Scientist: The starting design is an 89-residue minibinder against a DUF86 domain-containing protein from Brevundimonas.

Target: MSRRPVRALLQDIVDYGEEAVATVADLDGDAILAERFREHAVLRTVQIVGEASAQILQVRPQGIEGLALRDAAGLRNILVHGYAKARMDRVVIIVRRDVVALVNAAKAALATGEDYE

Starting design: MSLKEMDKKVDKIVKKLDKLEASDPEYKELHNALIDLYLDYLVDHGPEAAGGSALAIKVRAKIQKAFKKTQKRLDKYEAELAKLGIPPN

How does the binder sit?

Colleague: Its second helix lays I35, Y38, L39, L42 and V43 across a surface that includes target L75, I78 and I94. Binder D36 and D40 pair with target arginines, while binder Y38, Y41 and R60 converge on target D71. The third helix runs past target N77 and H81. All structures and effects here are computed, with no experimental confirmation.

Scientist: Is the binder likely to gain or lose affinity with P47G+K68L?

Colleague: It is predicted to gain, and this design becomes the parent sequence. In the binder's loop, P47 only grazes target R97 and D98, whereas G47 makes a backbone hydrogen bond to target D71, perhaps through glycine's flexibility. On the third helix, L68 rests against target N77, which lysine hardly reaches. Either mutation could be responsible.

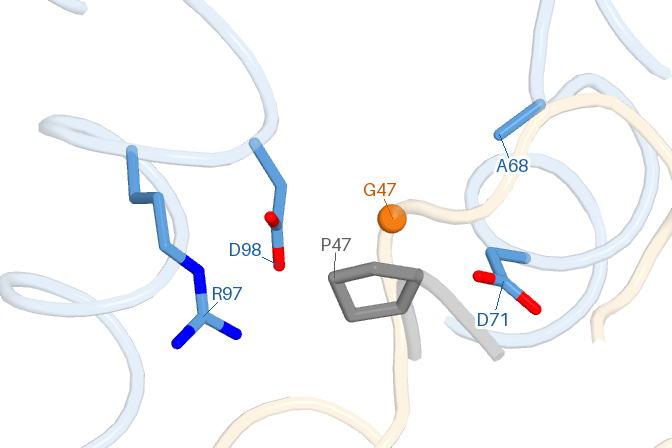
P47G near target A68, D71, R97 and D98, with the old side chain gray, the new one orange and target residues blue. Dashes in these pictures mark polar contacts in a single prediction; some don't hold up in repeat predictions, and the text doesn't count them.

Scientist: Does V43E+Q64N retain less affinity than the parent sequence?

Colleague: Yes, it is predicted to retain less. Binder E43 forms a salt bridge with target R90 but gives up valine's packing against R90, I93 and I94. The shorter binder N64 keeps its hydrogen bond to target N77 and loses target G74. Lost packing may outweigh the new charge pair.

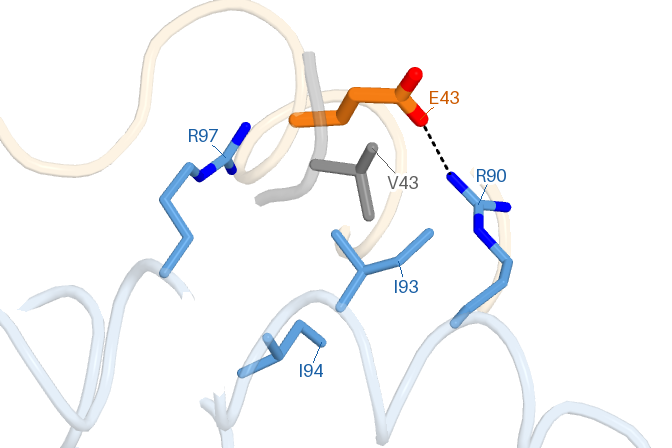
V43E beside target R90, I93, I94 and R97.

Scientist: Is binding preserved, improved or reduced following Y38I+E48P?

Colleague: Greatly reduced, in the prediction. Binder Y38 hydrogen-bonds to the backbone of target D71 and lies against target G74, L75 and I78; isoleucine keeps only I78. The loop's new proline touches target A101 but may also restrict the backbone, so the blame could be shared.

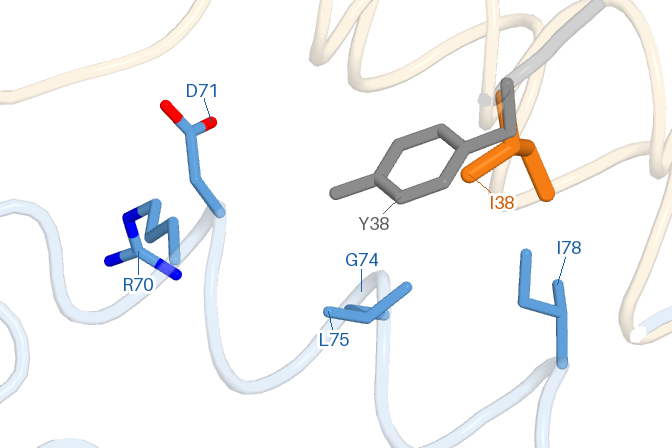
Y38I with target R70, D71, G74, L75 and I78.

Scientist: Relative to the parent sequence, is Y38W a tighter or a looser binder?

Colleague: Much looser, as modelled. Tryptophan still covers target G74 and I78, but loses L75 and the hydrogen bond to the D71 backbone. An aromatic ring alone seems insufficient here.

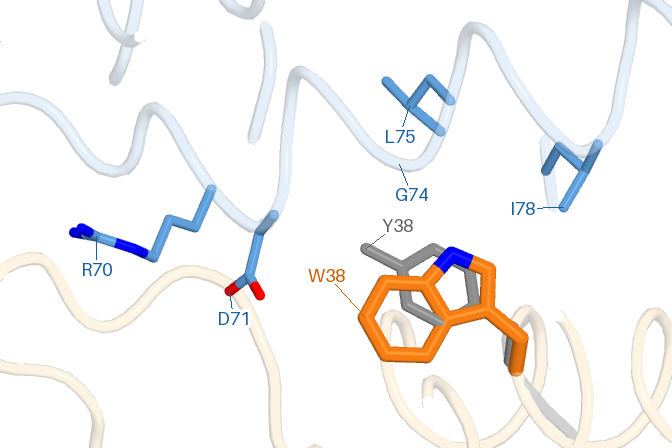
Y38W with target R70, D71, G74, L75 and I78.

Scientist: Does Y38M reduce how well the binder holds on?

Colleague: Yes, the predicted hold is reduced. Methionine touches only target I78, and binder Q64 loses its contacts with target G74 and N77. A flexible chain may fit more easily than tryptophan, which would explain the smaller penalty, but neither replaces tyrosine's hydroxyl.

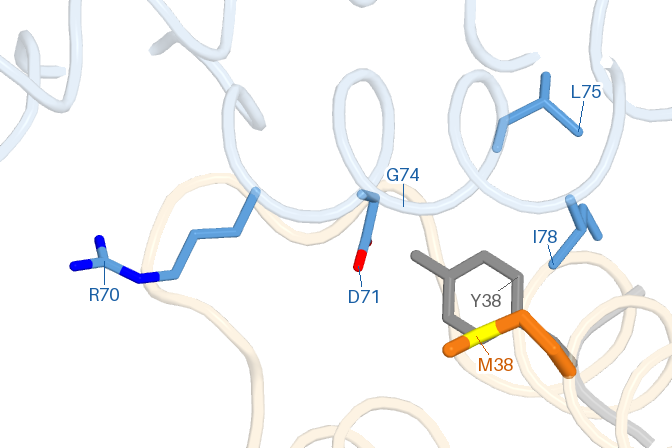
Y38M with target R70, D71, G74, L75 and I78.

Scientist: Does L42W reduce affinity?

Colleague: Yes, computed affinity falls sharply. Tryptophan keeps leucine's contacts with target D71, L75 and I94, adding A72 and a hydrogen bond to D98. However, binder L39 comes away from target I78, and binder I35 from target A84. The bulky ring may unseat the rest of the helix.

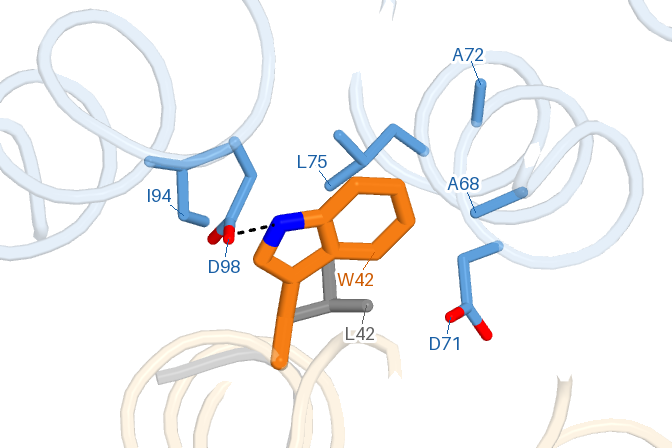
L42W among target A68, D71, A72, L75, I94 and D98.

Scientist: Is Q64M likely to gain or lose affinity?

Colleague: A gain is predicted, and M64 joins G47 and L68 in the parent sequence. Glutamine hydrogen-bonds to target N77 and the G74 backbone. Methionine gives up those bonds, lies against both residues and also reaches target I78. This patch appears to reward a long nonpolar side chain on the third helix.

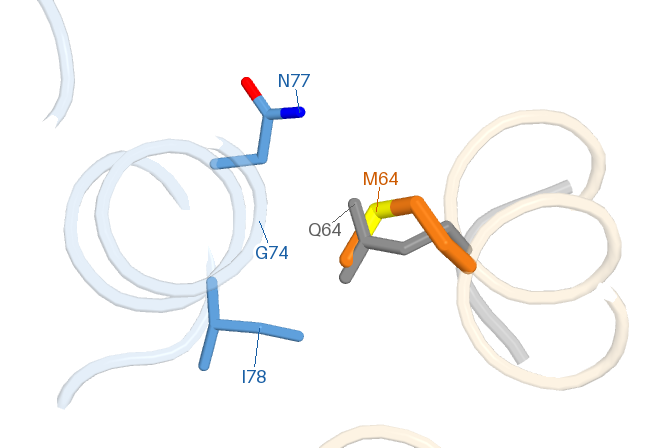
Q64M against target G74, N77 and I78.

Scientist: Does G46P retain less affinity than this parent sequence?

Colleague: Yes, far less is expected. Binder G46 only skims target D71 and D98. Proline gains contact with target R97, but binder G47 loses its bond to target D71, and binder A50 leaves target A68. Proline's constrained backbone probably reshapes the loop.

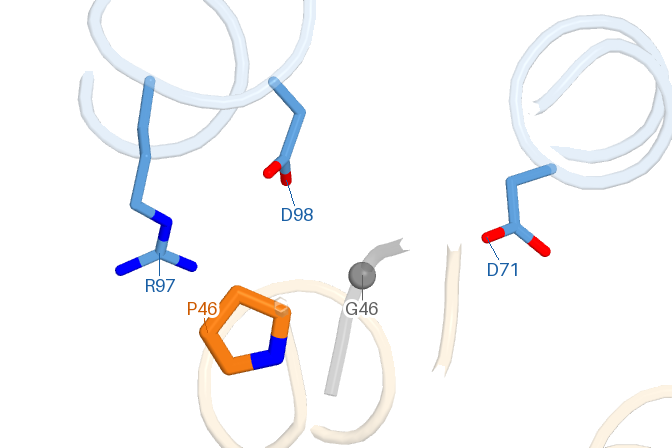
G46P near target D71, R97 and D98.

Scientist: Does D40E preserve, improve or reduce binding?

Colleague: Predicted binding is preserved, and the parent sequence stays as it is. Binder D40 forms a salt bridge with target R90, which the longer glutamate scarcely touches. That bridge seems dispensable, perhaps because water competes for such charged groups.

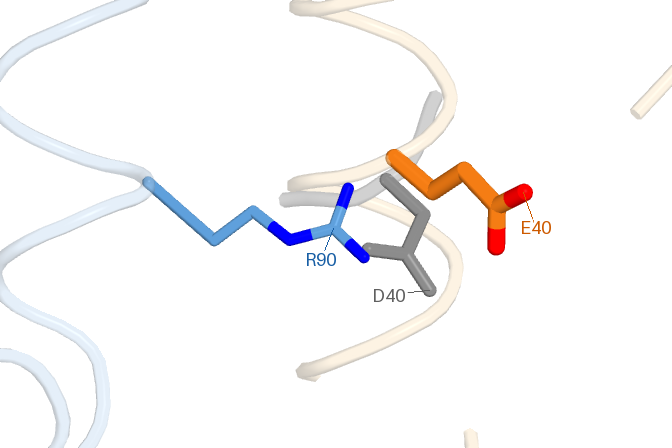
D40E beside target R90.

Scientist: Is the I35Y+L68Y design tighter or looser?

Colleague: Looser, by prediction. Binder I35 touches target I78, G82 and R87; tyrosine trades G82 for L79, Y83 and A84, bonding to the A84 backbone. Binder Y68 adds a hydrogen bond to target N77. Meanwhile, binder N32 and D36 lose backbone hydrogen bonds with target arginines, so accommodating the rings may cost more than it returns.

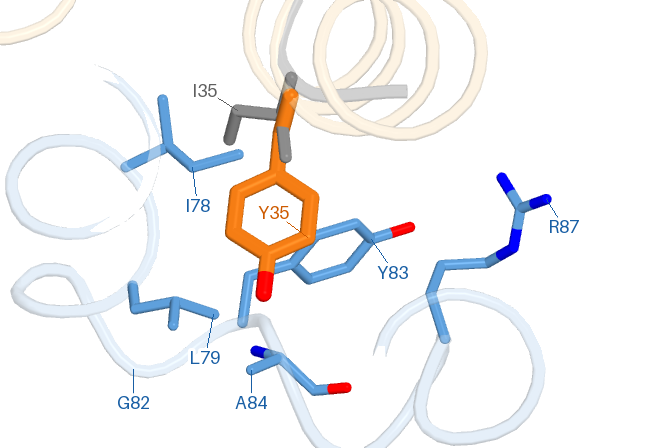
I35Y among target I78, L79, G82, Y83, A84 and R87.

Scientist: Does Y41M+P87K weaken the binder's hold?

Colleague: Yes, the modelled hold is much weaker. Methionine cannot reproduce the hydrogen bond from binder Y41 to target D71 and finds no lasting contact. Binder position 87, in a loop, has no steady target contact either way. That points toward position 41, though this pair cannot prove it.

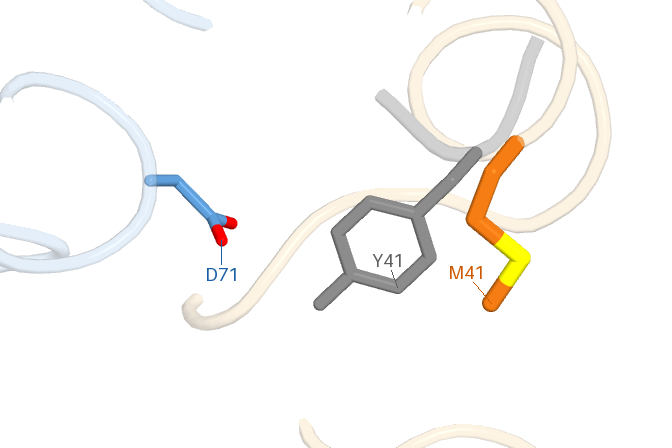
Y41M near target D71.

Scientist: Does G46Y+A50M lower affinity?

Colleague: Yes, predicted affinity decreases. Both loop residues touch more: Y46 meets target A68, D71 and D98, bonding to the D98 backbone, and M50 extends alanine's contact with target A68 to G66 and L67. These contacts do not explain the loss, although the loop may need glycine's freedom.

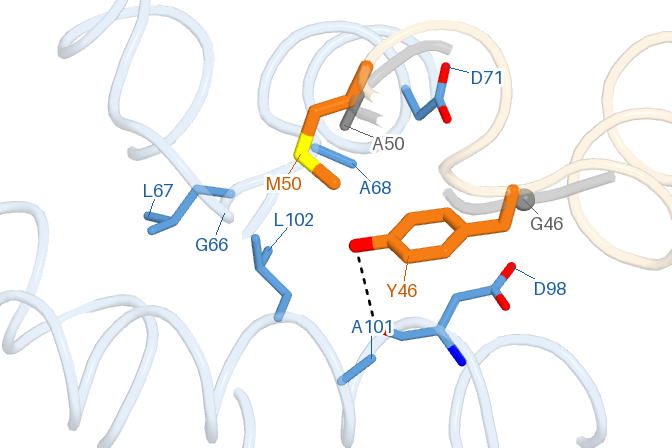
G46Y+A50M with target G66, L67, A68, D71, D98, A101 and L102.

Scientist: Would R60K gain or lose affinity?

Colleague: It is predicted to lose a great deal. On the binder's third helix, arginine pairs with target D71 and lies against target R70 despite their like charges. Lysine keeps only the salt bridge. Arginine's broad, flat end probably supplies packing that charge alone cannot replace.

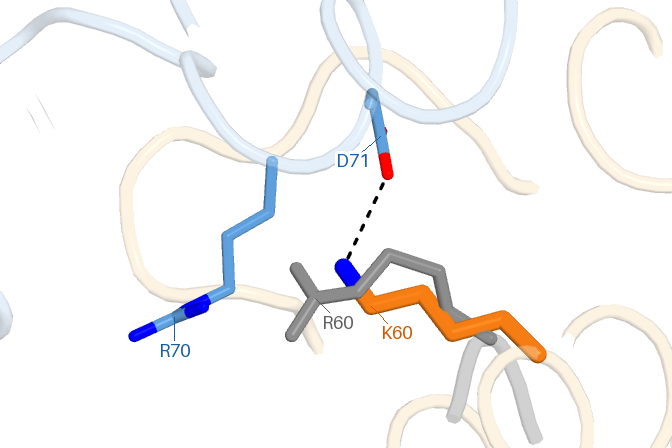
R60K beside target R70 and D71.

Scientist: Does Y38N+V43Q retain less affinity?

Colleague: Yes, less is predicted. Binder N38 keeps target I78 but misses G74 and the D71 backbone. Binder Q43 hydrogen-bonds to target R90 and still touches I93, but loses I94. Both polar replacements give up packing, and either could contribute.

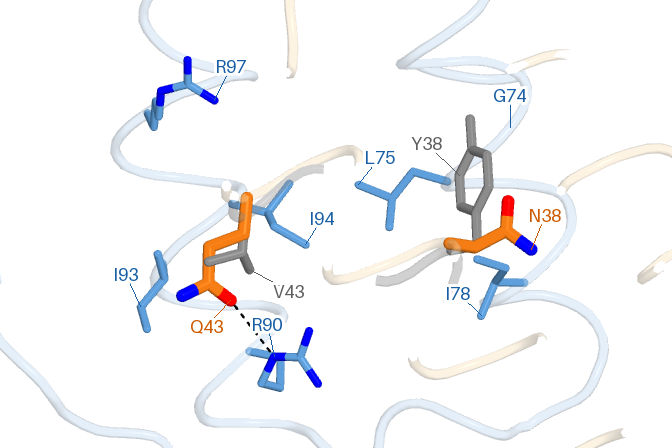
Y38N+V43Q with target G74, L75, I78, R90, I93, I94 and R97.

Scientist: Is binding preserved, improved or reduced with Y41L?

Colleague: Computed binding is greatly reduced. Leucine loses tyrosine's hydrogen bond to target D71 and makes no stable contact instead. As a single mutation, it strengthens the inference that binder position 41 needs tyrosine's reach and hydroxyl.

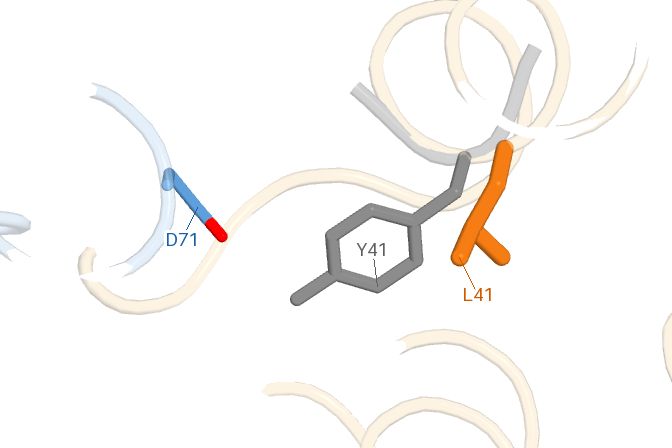
Y41L near target D71.

Scientist: Is L39F+D75L tighter or looser than the parent sequence?

Colleague: Neither; predicted affinity is about equal, and the pair is not carried forward. Binder F39 keeps leucine's contacts with target I78, R87 and R90 and adds L75, V91 and I94. Binder position 75 only brushes target H81 either way. Binder I35 loses target I78 and G82, possibly offsetting the added packing.

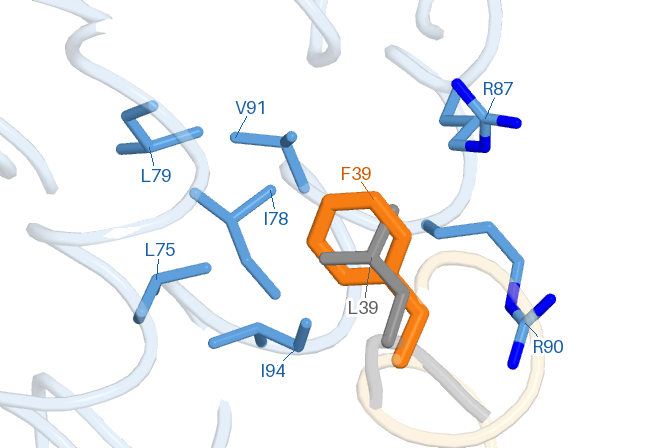
L39F among target L75, I78, L79, R87, R90, V91 and I94.

Scientist: Does Y38W+A50L reduce the hold on the target?

Colleague: Yes, the expected hold is reduced. Binder W38 again lacks the bond to the target D71 backbone, while binder L50 spreads from target A68 onto G66 and L67. The drop is smaller than with Y38W alone, but the parent sequence differs too, so leucine cannot be credited.

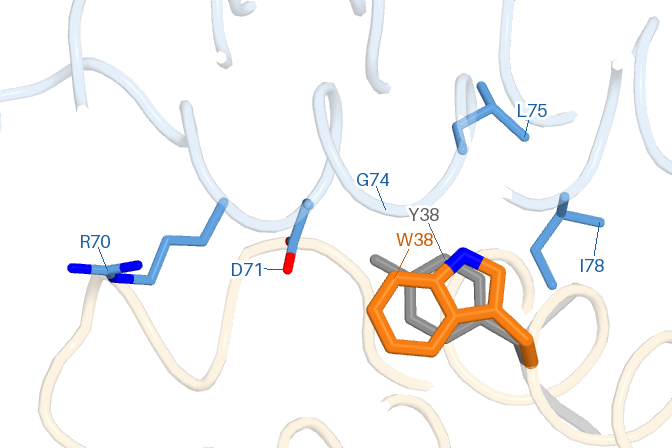
Y38W beside target R70, D71, G74, L75 and I78.

Scientist: Does I35A reduce affinity?

Colleague: No, predicted affinity seems steady, and the parent sequence is unchanged. Alanine still touches target I78 and exchanges G82 and R87 for Y83. This part of the second helix apparently needs little bulk.

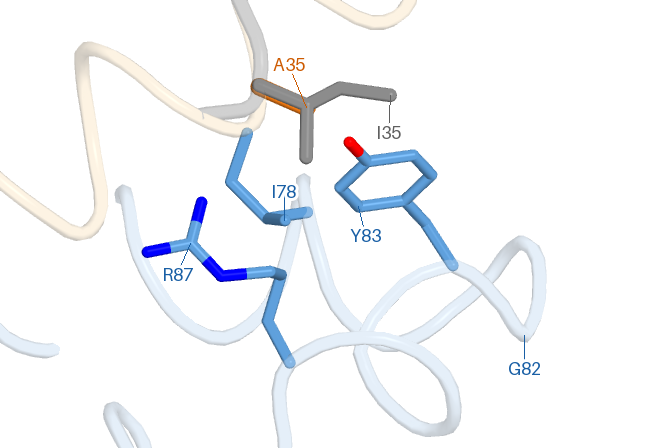
I35A near target I78, G82, Y83 and R87.

Scientist: Is A49M+Q71E likely to gain or lose affinity?

Colleague: A large loss is predicted. In the loop, A49 hardly meets target D71, while methionine leans on target R70. Binder E71 keeps glutamine's contact with target H81 and adds a hydrogen bond. Binder N32 and I35 shift away from target R87, but similar shifts occur in tolerated designs, so the contacts leave this result unexplained.

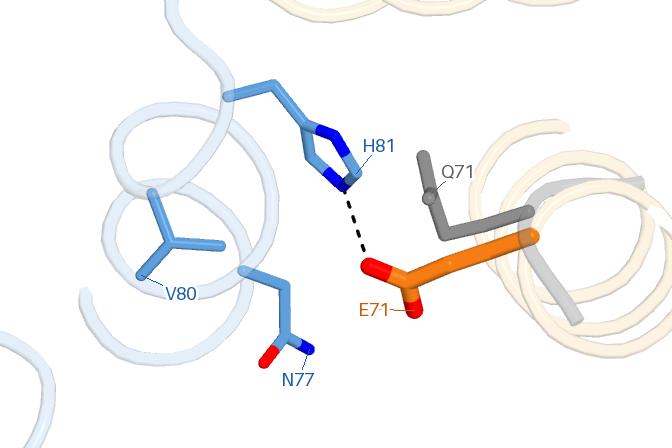
Q71E near target N77, V80 and H81.

Scientist: Which design is best overall?

Colleague: The one carrying P47G+Q64M+K68L, which is predicted to bind far better than the start, with a confidently modelled interface.

Final design: MSLKEMDKKVDKIVKKLDKLEASDPEYKELHNALIDLYLDYLVDHGGEAAGGSALAIKVRAKIMKAFLKTQKRLDKYEAELAKLGIPPN

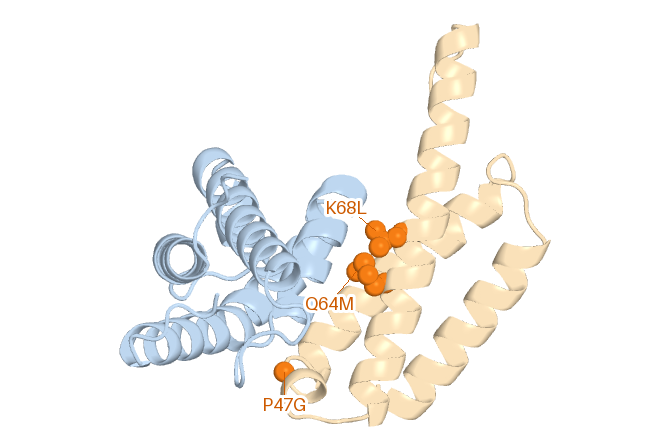
The whole final complex, with the target pale blue, the binder pale orange and side chains that differ from the start as orange spheres.

Scientist: What does this target want from a binder?

Colleague: The predictions favor surrounding target D71 with hydrogen bonds from binder Y38, Y41 and the G47 backbone, plus a salt bridge from R60. They favor moderately sized nonpolar residues at binder 42 and 43 against target I94, and methionine at binder 64 over target G74, N77 and I78. Binder G47 and L68 are supported only as a pair, and glycine appears best at 46. Binder positions 35, 39 and 40 allow some variation.

They argue against replacing either tyrosine, swapping R60 for lysine, stiffening the loop at 46 or putting tryptophan at 42. Designs with polar residues at 43 also fare worse, though always alongside another mutation. Extra contacts from larger side chains often bring no predicted gain, so each is best judged by what its neighbors give up.